Mutating a nanobody against a gamma carbonic anhydrase family protein

The nanobody covers a surface of short strands and adjoining loops on its target, a gamma carbonic anhydrase family protein from Actinomycetota. The strands present small side chains such as threonine, valine and alanine, while the loops carry several acidic residues.

Target sequence: MPIYALGDLVPDIDSSAYIHPEAVVIGNVTIGSESSVWACAVLRGDDGVISVGNRSNVQDGAVIHTTPIYATTIGDNCTIGHLAHLEGCTIEDGALVGTASVVLHDARVQSGALVGANAVVTGGTVVPPGQWL

Starting nanobody sequence: EVQLVESGGGLVQAGGFLRLSCELRGSTFSLRSMAWFRQAPGKEREFVAGMLGKTTYAEFVKGRFTISRDNAKSTVYLQMSSLKPEDTAIYFCARKKYMNYNVASDEYTYWGRGTQVTVSS

In silico complex, binder last:
Amino acid sequence: MPIYALGDLVPDIDSSAYIHPEAVVIGNVTIGSESSVWACAVLRGDDGVISVGNRSNVQDGAVIHTTPIYATTIGDNCTIGHLAHLEGCTIEDGALVGTASVVLHDARVQSGALVGANAVVTGGTVVPPGQWL
Amino acid sequence: EVQLVESGGGLVQAGGFLRLSCELRGSTFSLRSMAWFRQAPGKEREFVAGMLGKTTYAEFVKGRFTISRDNAKSTVYLQMSSLKPEDTAIYFCARKKYMNYNVASDEYTYWGRGTQVTVSS
């Protein structure tokens, strides 16, 4: 299983979630029901919390990290695109984060927002509903 | 759907002990974004303790209360000791929709109905 404790930090993954054998999930990570994490995706909850809600997908090669100051939170019905990088941000329900995009600390991608492929959402930015970039 | 059910409140003498329980009901299972708040008559609802990645306590707690969880029972506890009359309040269990480390009450989406704690002098 590609699911690893880091000392007392043990991933809490709903039994209905799919974790691809080539994904890596480490430490303080919660993954809700019917969510999926695909090949080569990495979720590393060592410095803080990573939370993934229900029916969300973390696509191939996405890298999700976190910080001690800013948790990384993905809501329900979200799509985290291939090769996306998230660190210390909030992705609200139903948002889509495009392929190879970057979302940095304290950013908030609001419900109904679409972060375009290759977009960079810098720290502290609020992305409103609608298309970004 | 998330539902929060508190229990364990009651009348206790100053210096006494109570354990409050909050059961999380629904298909979603995560106790990491849970917190306790309280509201005394005529006052604003205030943060008491939370599981915000790690346990966090309001300054007035001063080691008298301990938040804990039992994942098997989907329950968060508030163990209260050395109770004072000023601890008299309705105690609410709350859960964030999106995890963050902010203790402000407007950051919490789901609330229980509350359980009354009355501390007599």

Residues are numbered sequentially along each chain, not by an antibody scheme. All structures and effects described here are computed predictions, and none has been confirmed by experiment.

At the start, the binder's first recognition loop, CDR1, lays Phe29 against target Asp12 and hydrogen-bonds through Arg32 to target Asn28 and Thr30. Its third loop, CDR3, meets the target through Lys97, Tyr98, Met99 and Tyr101. Each variant is compared with the parent sequence, meaning the best design so far, and only mutations that improve on it are carried forward.

The CDR3 mutation p.Tyr98Asn is predicted to destabilize the complex greatly. The tyrosine rests against target Thr73, Gly75, Thr90, Glu92 and Asp93, and hydrogen-bonds to both the backbone and side chain of Asp93. With asparagine, the nanobody cannot be placed reliably, probably because this short side chain cannot span the same surface.

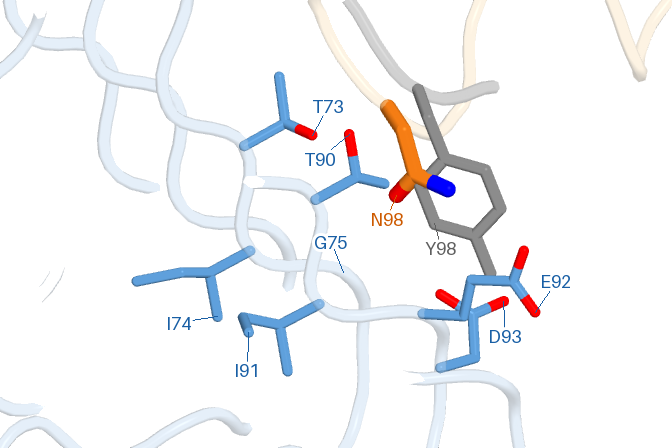
The p.Tyr98Asn site, with the old side chain in gray, the new one in orange and target residues, including Thr73, Thr90 and Asp93, in blue. The close-ups each come from a single predicted structure, whose polar contacts are dashed; some don't hold up in repeat predictions, and the text doesn't count them.

With p.Ser30Lys in CDR1, predicted affinity rises. The serine only grazes target Thr30, whereas lysine lies along target Asp12, Asp14 and Thr30 and forms a salt bridge with Asp12. A long, positive side chain appears to suit this acidic loop, and the variant becomes the parent sequence.

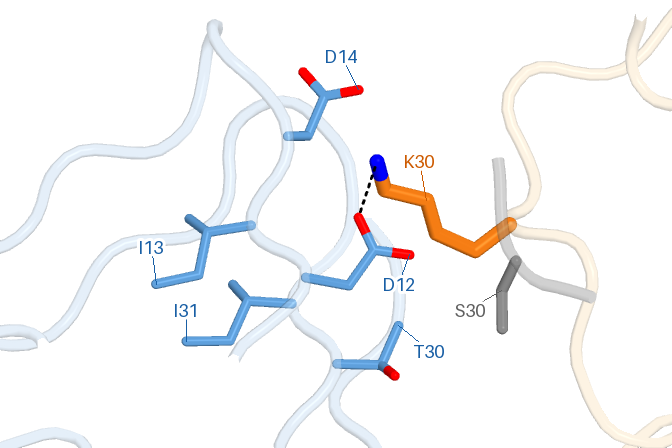
Binder p.Ser30Lys beside target Asp12, Asp14 and Thr30.

For p.Phe29Leu + p.Tyr98Gly + p.Tyr101Trp, predicted binding is sharply reduced. In the parent sequence, Phe29 now contacts target Asn54, while Tyr101 nestles against target Val49 and Pro68 through Ala71, hydrogen-bonding to the Val49 backbone. The variant has no dependable binding geometry. Replacing both tyrosines is the likely cause, though the mutations are not separated here.

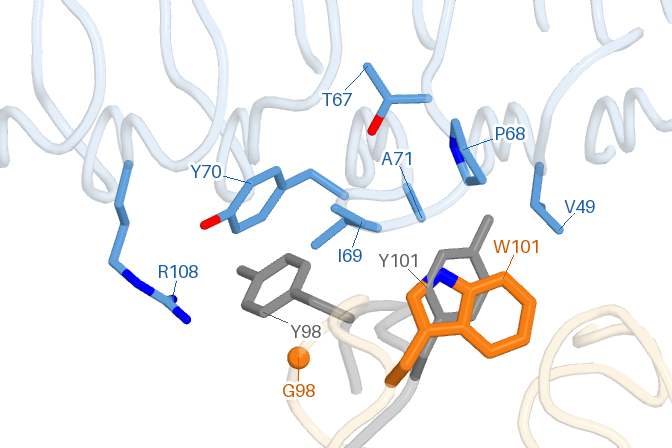
Binder p.Tyr98Gly + p.Tyr101Trp overlaid on the parent pose, with target Val49 and Thr67 through Ala71.

Predicted affinity falls steeply with p.Met99Pro + p.Tyr101Gly. Binder Met99 normally leans on target Val49 and makes a backbone hydrogen bond to target Thr73. Proline restricts the backbone and lacks an amide hydrogen, and glycine removes the aromatic ring at 101. Either could explain why no convincing complex emerges.

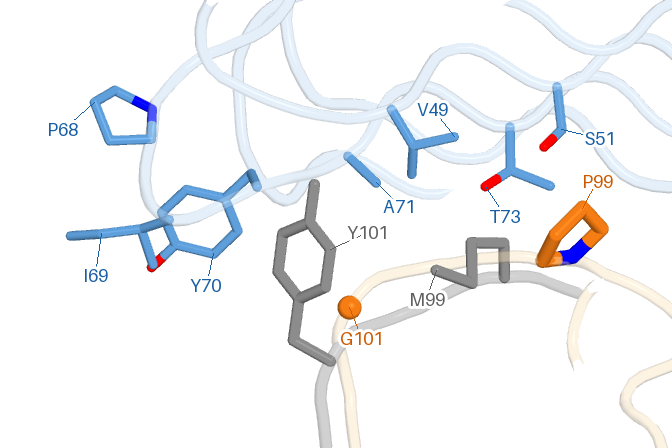
Binder p.Met99Pro + p.Tyr101Gly near target Val49, Tyr70 and Thr73.

The variant p.Tyr98His has greatly reduced predicted binding, and its placement is uncertain. Histidine is aromatic and can hydrogen-bond, but it is shorter than tyrosine and probably cannot both cover the target's threonines and reach its Asp93.

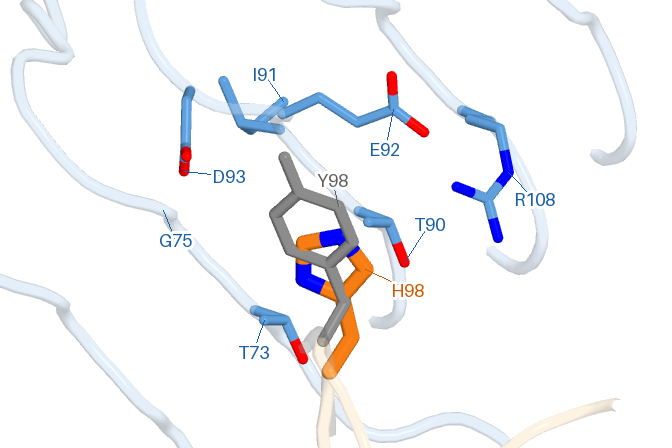
Binder p.Tyr98His overlaid on the parent pose, with target Thr73, Thr90 and Asp93.

Together, p.Phe29Leu + p.Gly53Ala + p.Tyr98Asp are predicted to destabilize the complex severely. Binder Gly53, in CDR2, makes a backbone hydrogen bond to target Asn28, and the variant gives no trustworthy arrangement for comparison. Aspartate at 98 would bring negative charge toward target Glu92 and Asp93, a plausible liability, although the other mutations may contribute.

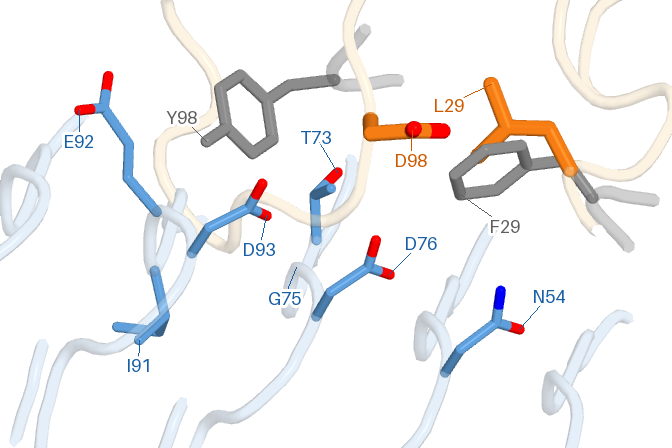
Binder p.Phe29Leu + p.Tyr98Asp overlaid on the parent pose, with target Asn54, Glu92 and Asp93.

With p.Gly53Val alone, predicted affinity falls sharply, and the nanobody has no well-defined position. Glycine takes little space and allows unusual backbone angles, so branched valine may crowd or distort the loop where it bonds to target Asn28.

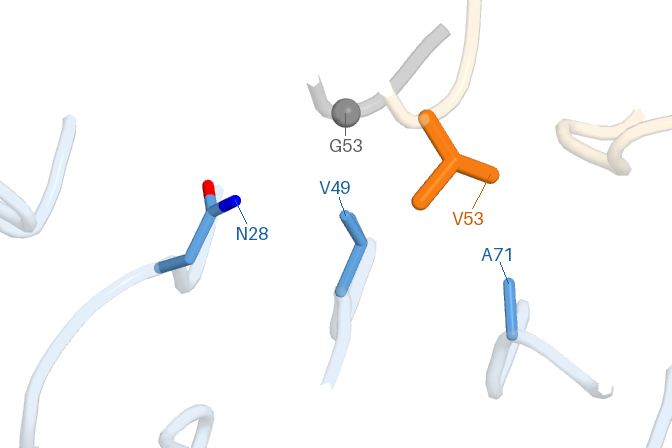
Binder p.Gly53Val near target Asn28, Val49 and Ala71.

Predicted binding is much reduced by p.Lys30Gly + p.Met99Asp + p.Ala104Arg. Glycine gives up the salt bridge to target Asp12. Binder Asp99 keeps its backbone bond but trades contact with target Val49 for a hydrogen bond to target Ser51, while position 104 makes no lasting contact before or after. Binder Phe29 and Leu52 gain contacts, apparently too little to offset these losses and that of the binder's Gly53 hydrogen bond.

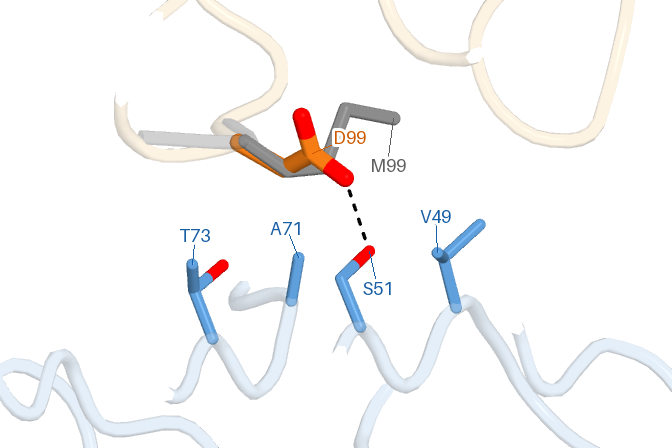
Binder p.Met99Asp among target Val49, Ser51, Ala71 and Thr73.

With p.Phe29Leu + p.Lys30Gly + p.Met99Asp, predicted affinity falls. The salt bridge and the binder's Gly53 bond disappear again, Asp99 makes the same trade, and Leu29 leaves target Asn54. Binder Leu31 and Leu52 pick up contacts with target Asp12 and Val49, respectively. The shared mutations probably drive both declines, but the contacts do not clearly explain why this one is smaller.

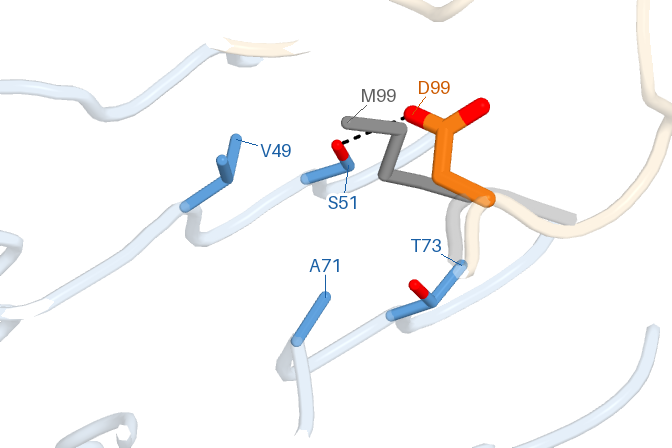
Binder p.Met99Asp in this variant, with target Val49, Ser51 and Thr73.

The single mutation p.Met99Phe is predicted to destabilize the complex. Phenylalanine keeps methionine's contacts and adds target Ala71, yet binder Tyr101 loses target Pro68 and Tyr70, and binder Gly53 loses its hydrogen bond. The rigid ring seems to fit at the expense of other parts of the interface.

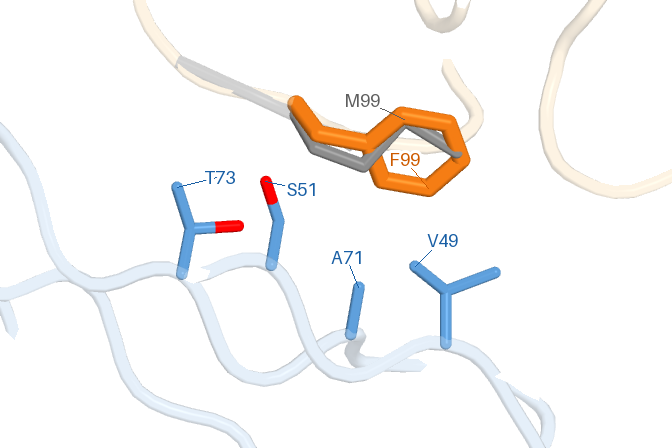
Binder p.Met99Phe beside target Val49, Ala71 and Thr73.

For p.Thr28Arg + p.Phe29Ser + p.Lys54Gly, predicted binding is improved. Binder Thr28 only brushes target Ser33 and Asn54. Arginine forms a salt bridge with target Asp14, hydrogen-bonds to Ser15, rests on Ser33 and bonds through its backbone to Asn54. Binder Ser29 retains little contact, and binder position 54 has no persistent contact either way. Arginine is the likeliest contributor, though it is not tested alone, and all three mutations enter the parent sequence.

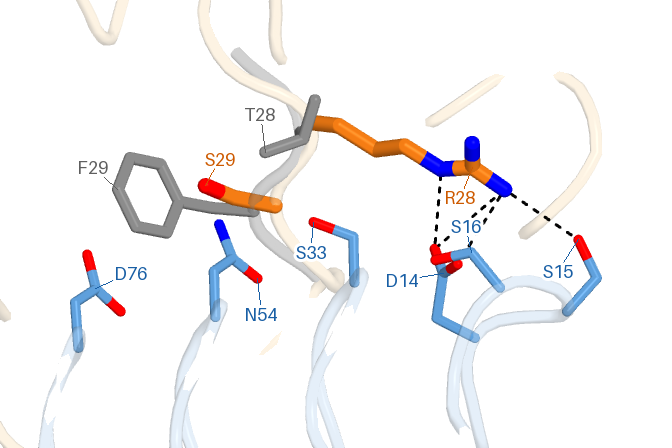
Binder p.Thr28Arg + p.Phe29Ser near target Asp14, Ser15, Ser33 and Asn54.

After p.Lys97Arg, predicted binding is essentially unchanged. Both side chains form a salt bridge with target Asp93, suggesting that either positive group serves. The parent sequence keeps lysine.

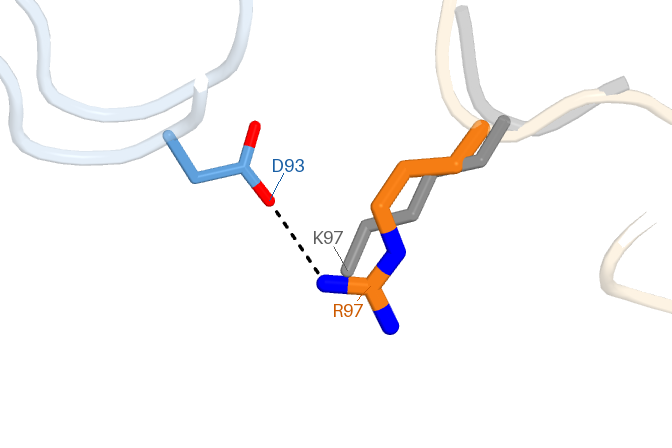
Binder p.Lys97Arg beside target Asp93.

The pair p.Arg32Ile + p.Asp106Glu is predicted to stabilize the complex. Binder Arg32, by now hydrogen-bonded to target Ser51, gives way to an isoleucine that sits against target Thr30, perhaps favoring its methyl group. Binder position 106 has no regular contact in either form, but an indirect effect remains possible. Both mutations are carried forward.

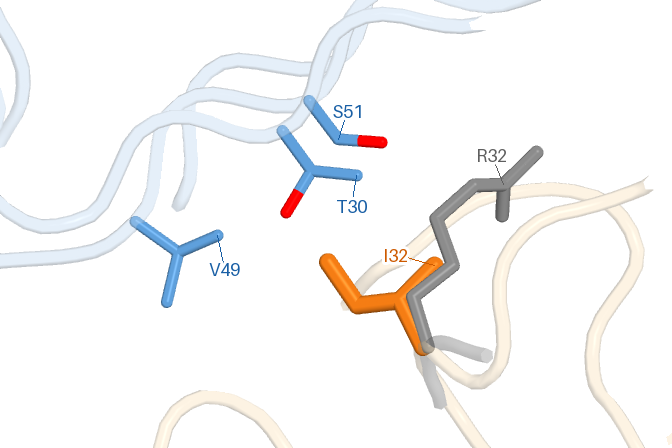
Binder p.Arg32Ile with target Thr30, Val49 and Ser51.

With p.Arg28Thr + p.Ile32His + p.Met99Ser, predicted affinity falls steeply. Threonine forfeits the links to target Asp14 and Ser15, while histidine still contacts target Thr30. Serine bonds to target Ser51 and Thr73 but leaves target Val49, which binder Leu52 now touches. Lost charge pairing and lost nonpolar contact at 99 may both matter.

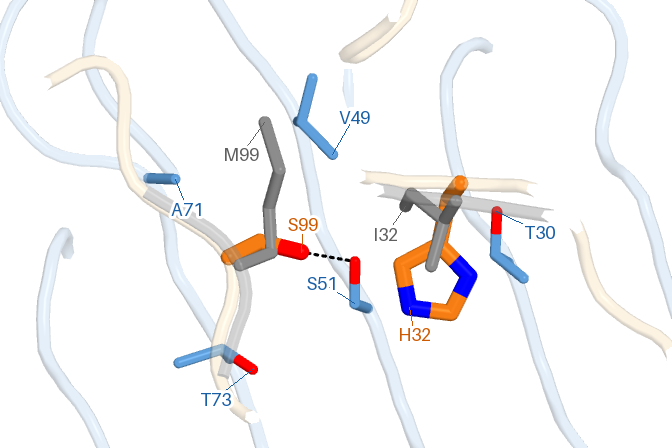
Binder p.Ile32His + p.Met99Ser near target Thr30, Val49 and Ser51.

Predicted binding is greatly reduced with p.Ser29Ala + p.Tyr101Trp, and no reliable docking results. Since binder Ser29 hardly meets target Asn54, suspicion falls on tryptophan, which is bulkier than tyrosine and lacks the hydroxyl that likely bonds to the target's Val49 backbone.

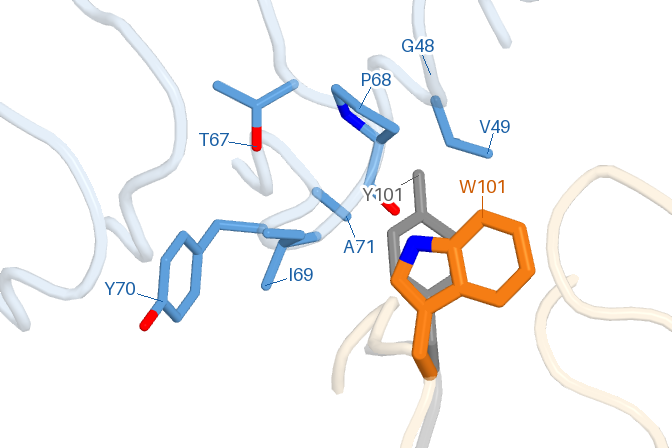
Binder p.Tyr101Trp overlaid on the parent pose, with target Val49 and Thr67 through Ala71.

The combination p.Lys30Ser + p.Ile32Arg + p.Met99Leu is predicted to destabilize the complex. Leucine preserves methionine's contacts and arginine hydrogen-bonds to target Asn28 and Thr30, but serine loses the salt bridge to target Asp12. That loss fits the earlier gain from lysine alone, though the other mutations may share responsibility.

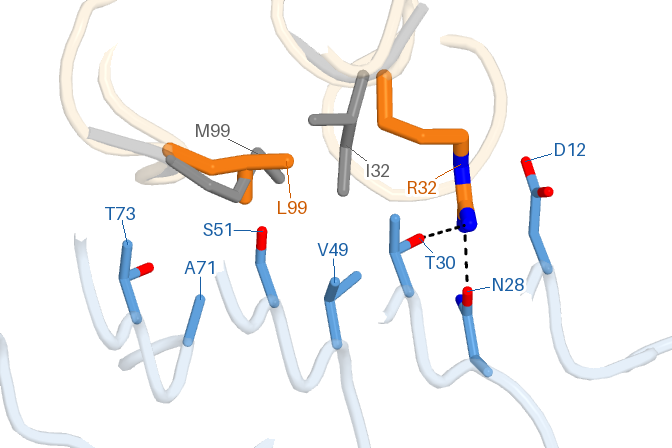
Binder p.Ile32Arg + p.Met99Leu near target Asn28, Thr30, Val49 and Thr73.

With p.Tyr101His, predicted affinity falls sharply, and the binding geometry becomes uncertain. The smaller ring probably cannot reach the target's Val49 backbone while also covering its Pro68 to Ala71 stretch.

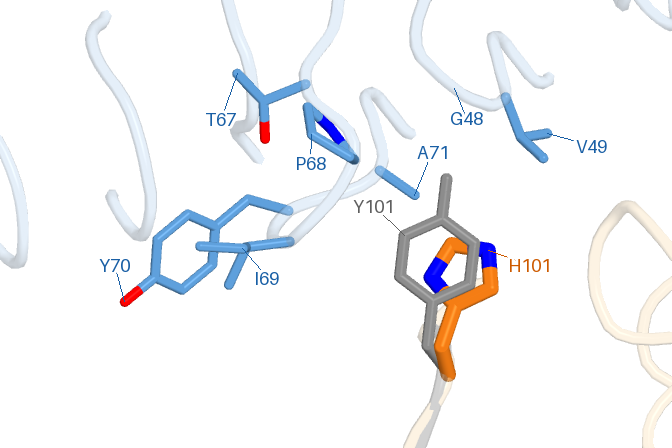
Binder p.Tyr101His overlaid on the parent pose, with target Val49, Pro68 and Tyr70.

The best design overall carries p.Thr28Arg + p.Phe29Ser + p.Ser30Lys + p.Arg32Ile + p.Lys54Gly + p.Asp106Glu. Its predicted binding is greatly improved over the start, and its interface is modelled with confidence.

Final nanobody sequence: EVQLVESGGGLVQAGGFLRLSCELRGSRSKLISMAWFRQAPGKEREFVAGMLGGTTYAEFVKGRFTISRDNAKSTVYLQMSSLKPEDTAIYFCARKKYMNYNVASEEYTYWGRGTQVTVSS

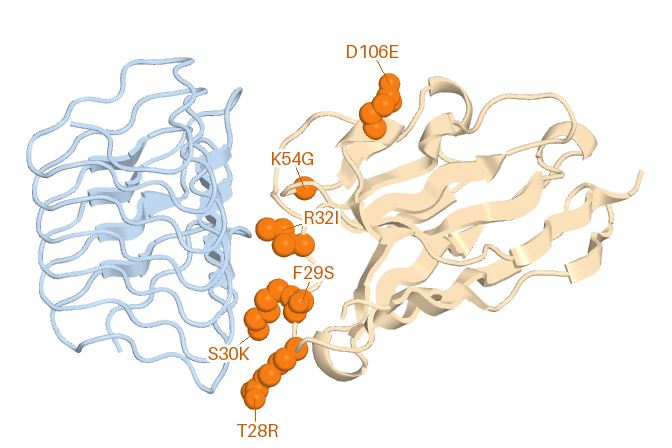
The whole final complex, with the target in pale blue, the binder in pale orange and side chains that differ from the start as orange spheres.

The predictions favor a binder that meets the target's acidic loops with long, positive side chains: Arg28 for target Asp14, Lys30 for target Asp12, and lysine or arginine at 97 for target Asp93. They also favor tyrosines at binder positions 98 and 101, each combining broad contact with hydrogen bonding, along with flexible, nonpolar methionine at 99 and glycine at 53. Isoleucine appears to suit position 32, although its support, like that for Arg28, comes only from combined mutations. The changes to avoid are replacing either tyrosine, even with another aromatic residue, enlarging position 53, stripping positive charge from 28 or 30, and putting a rigid ring or, less certainly, a short polar side chain at 99.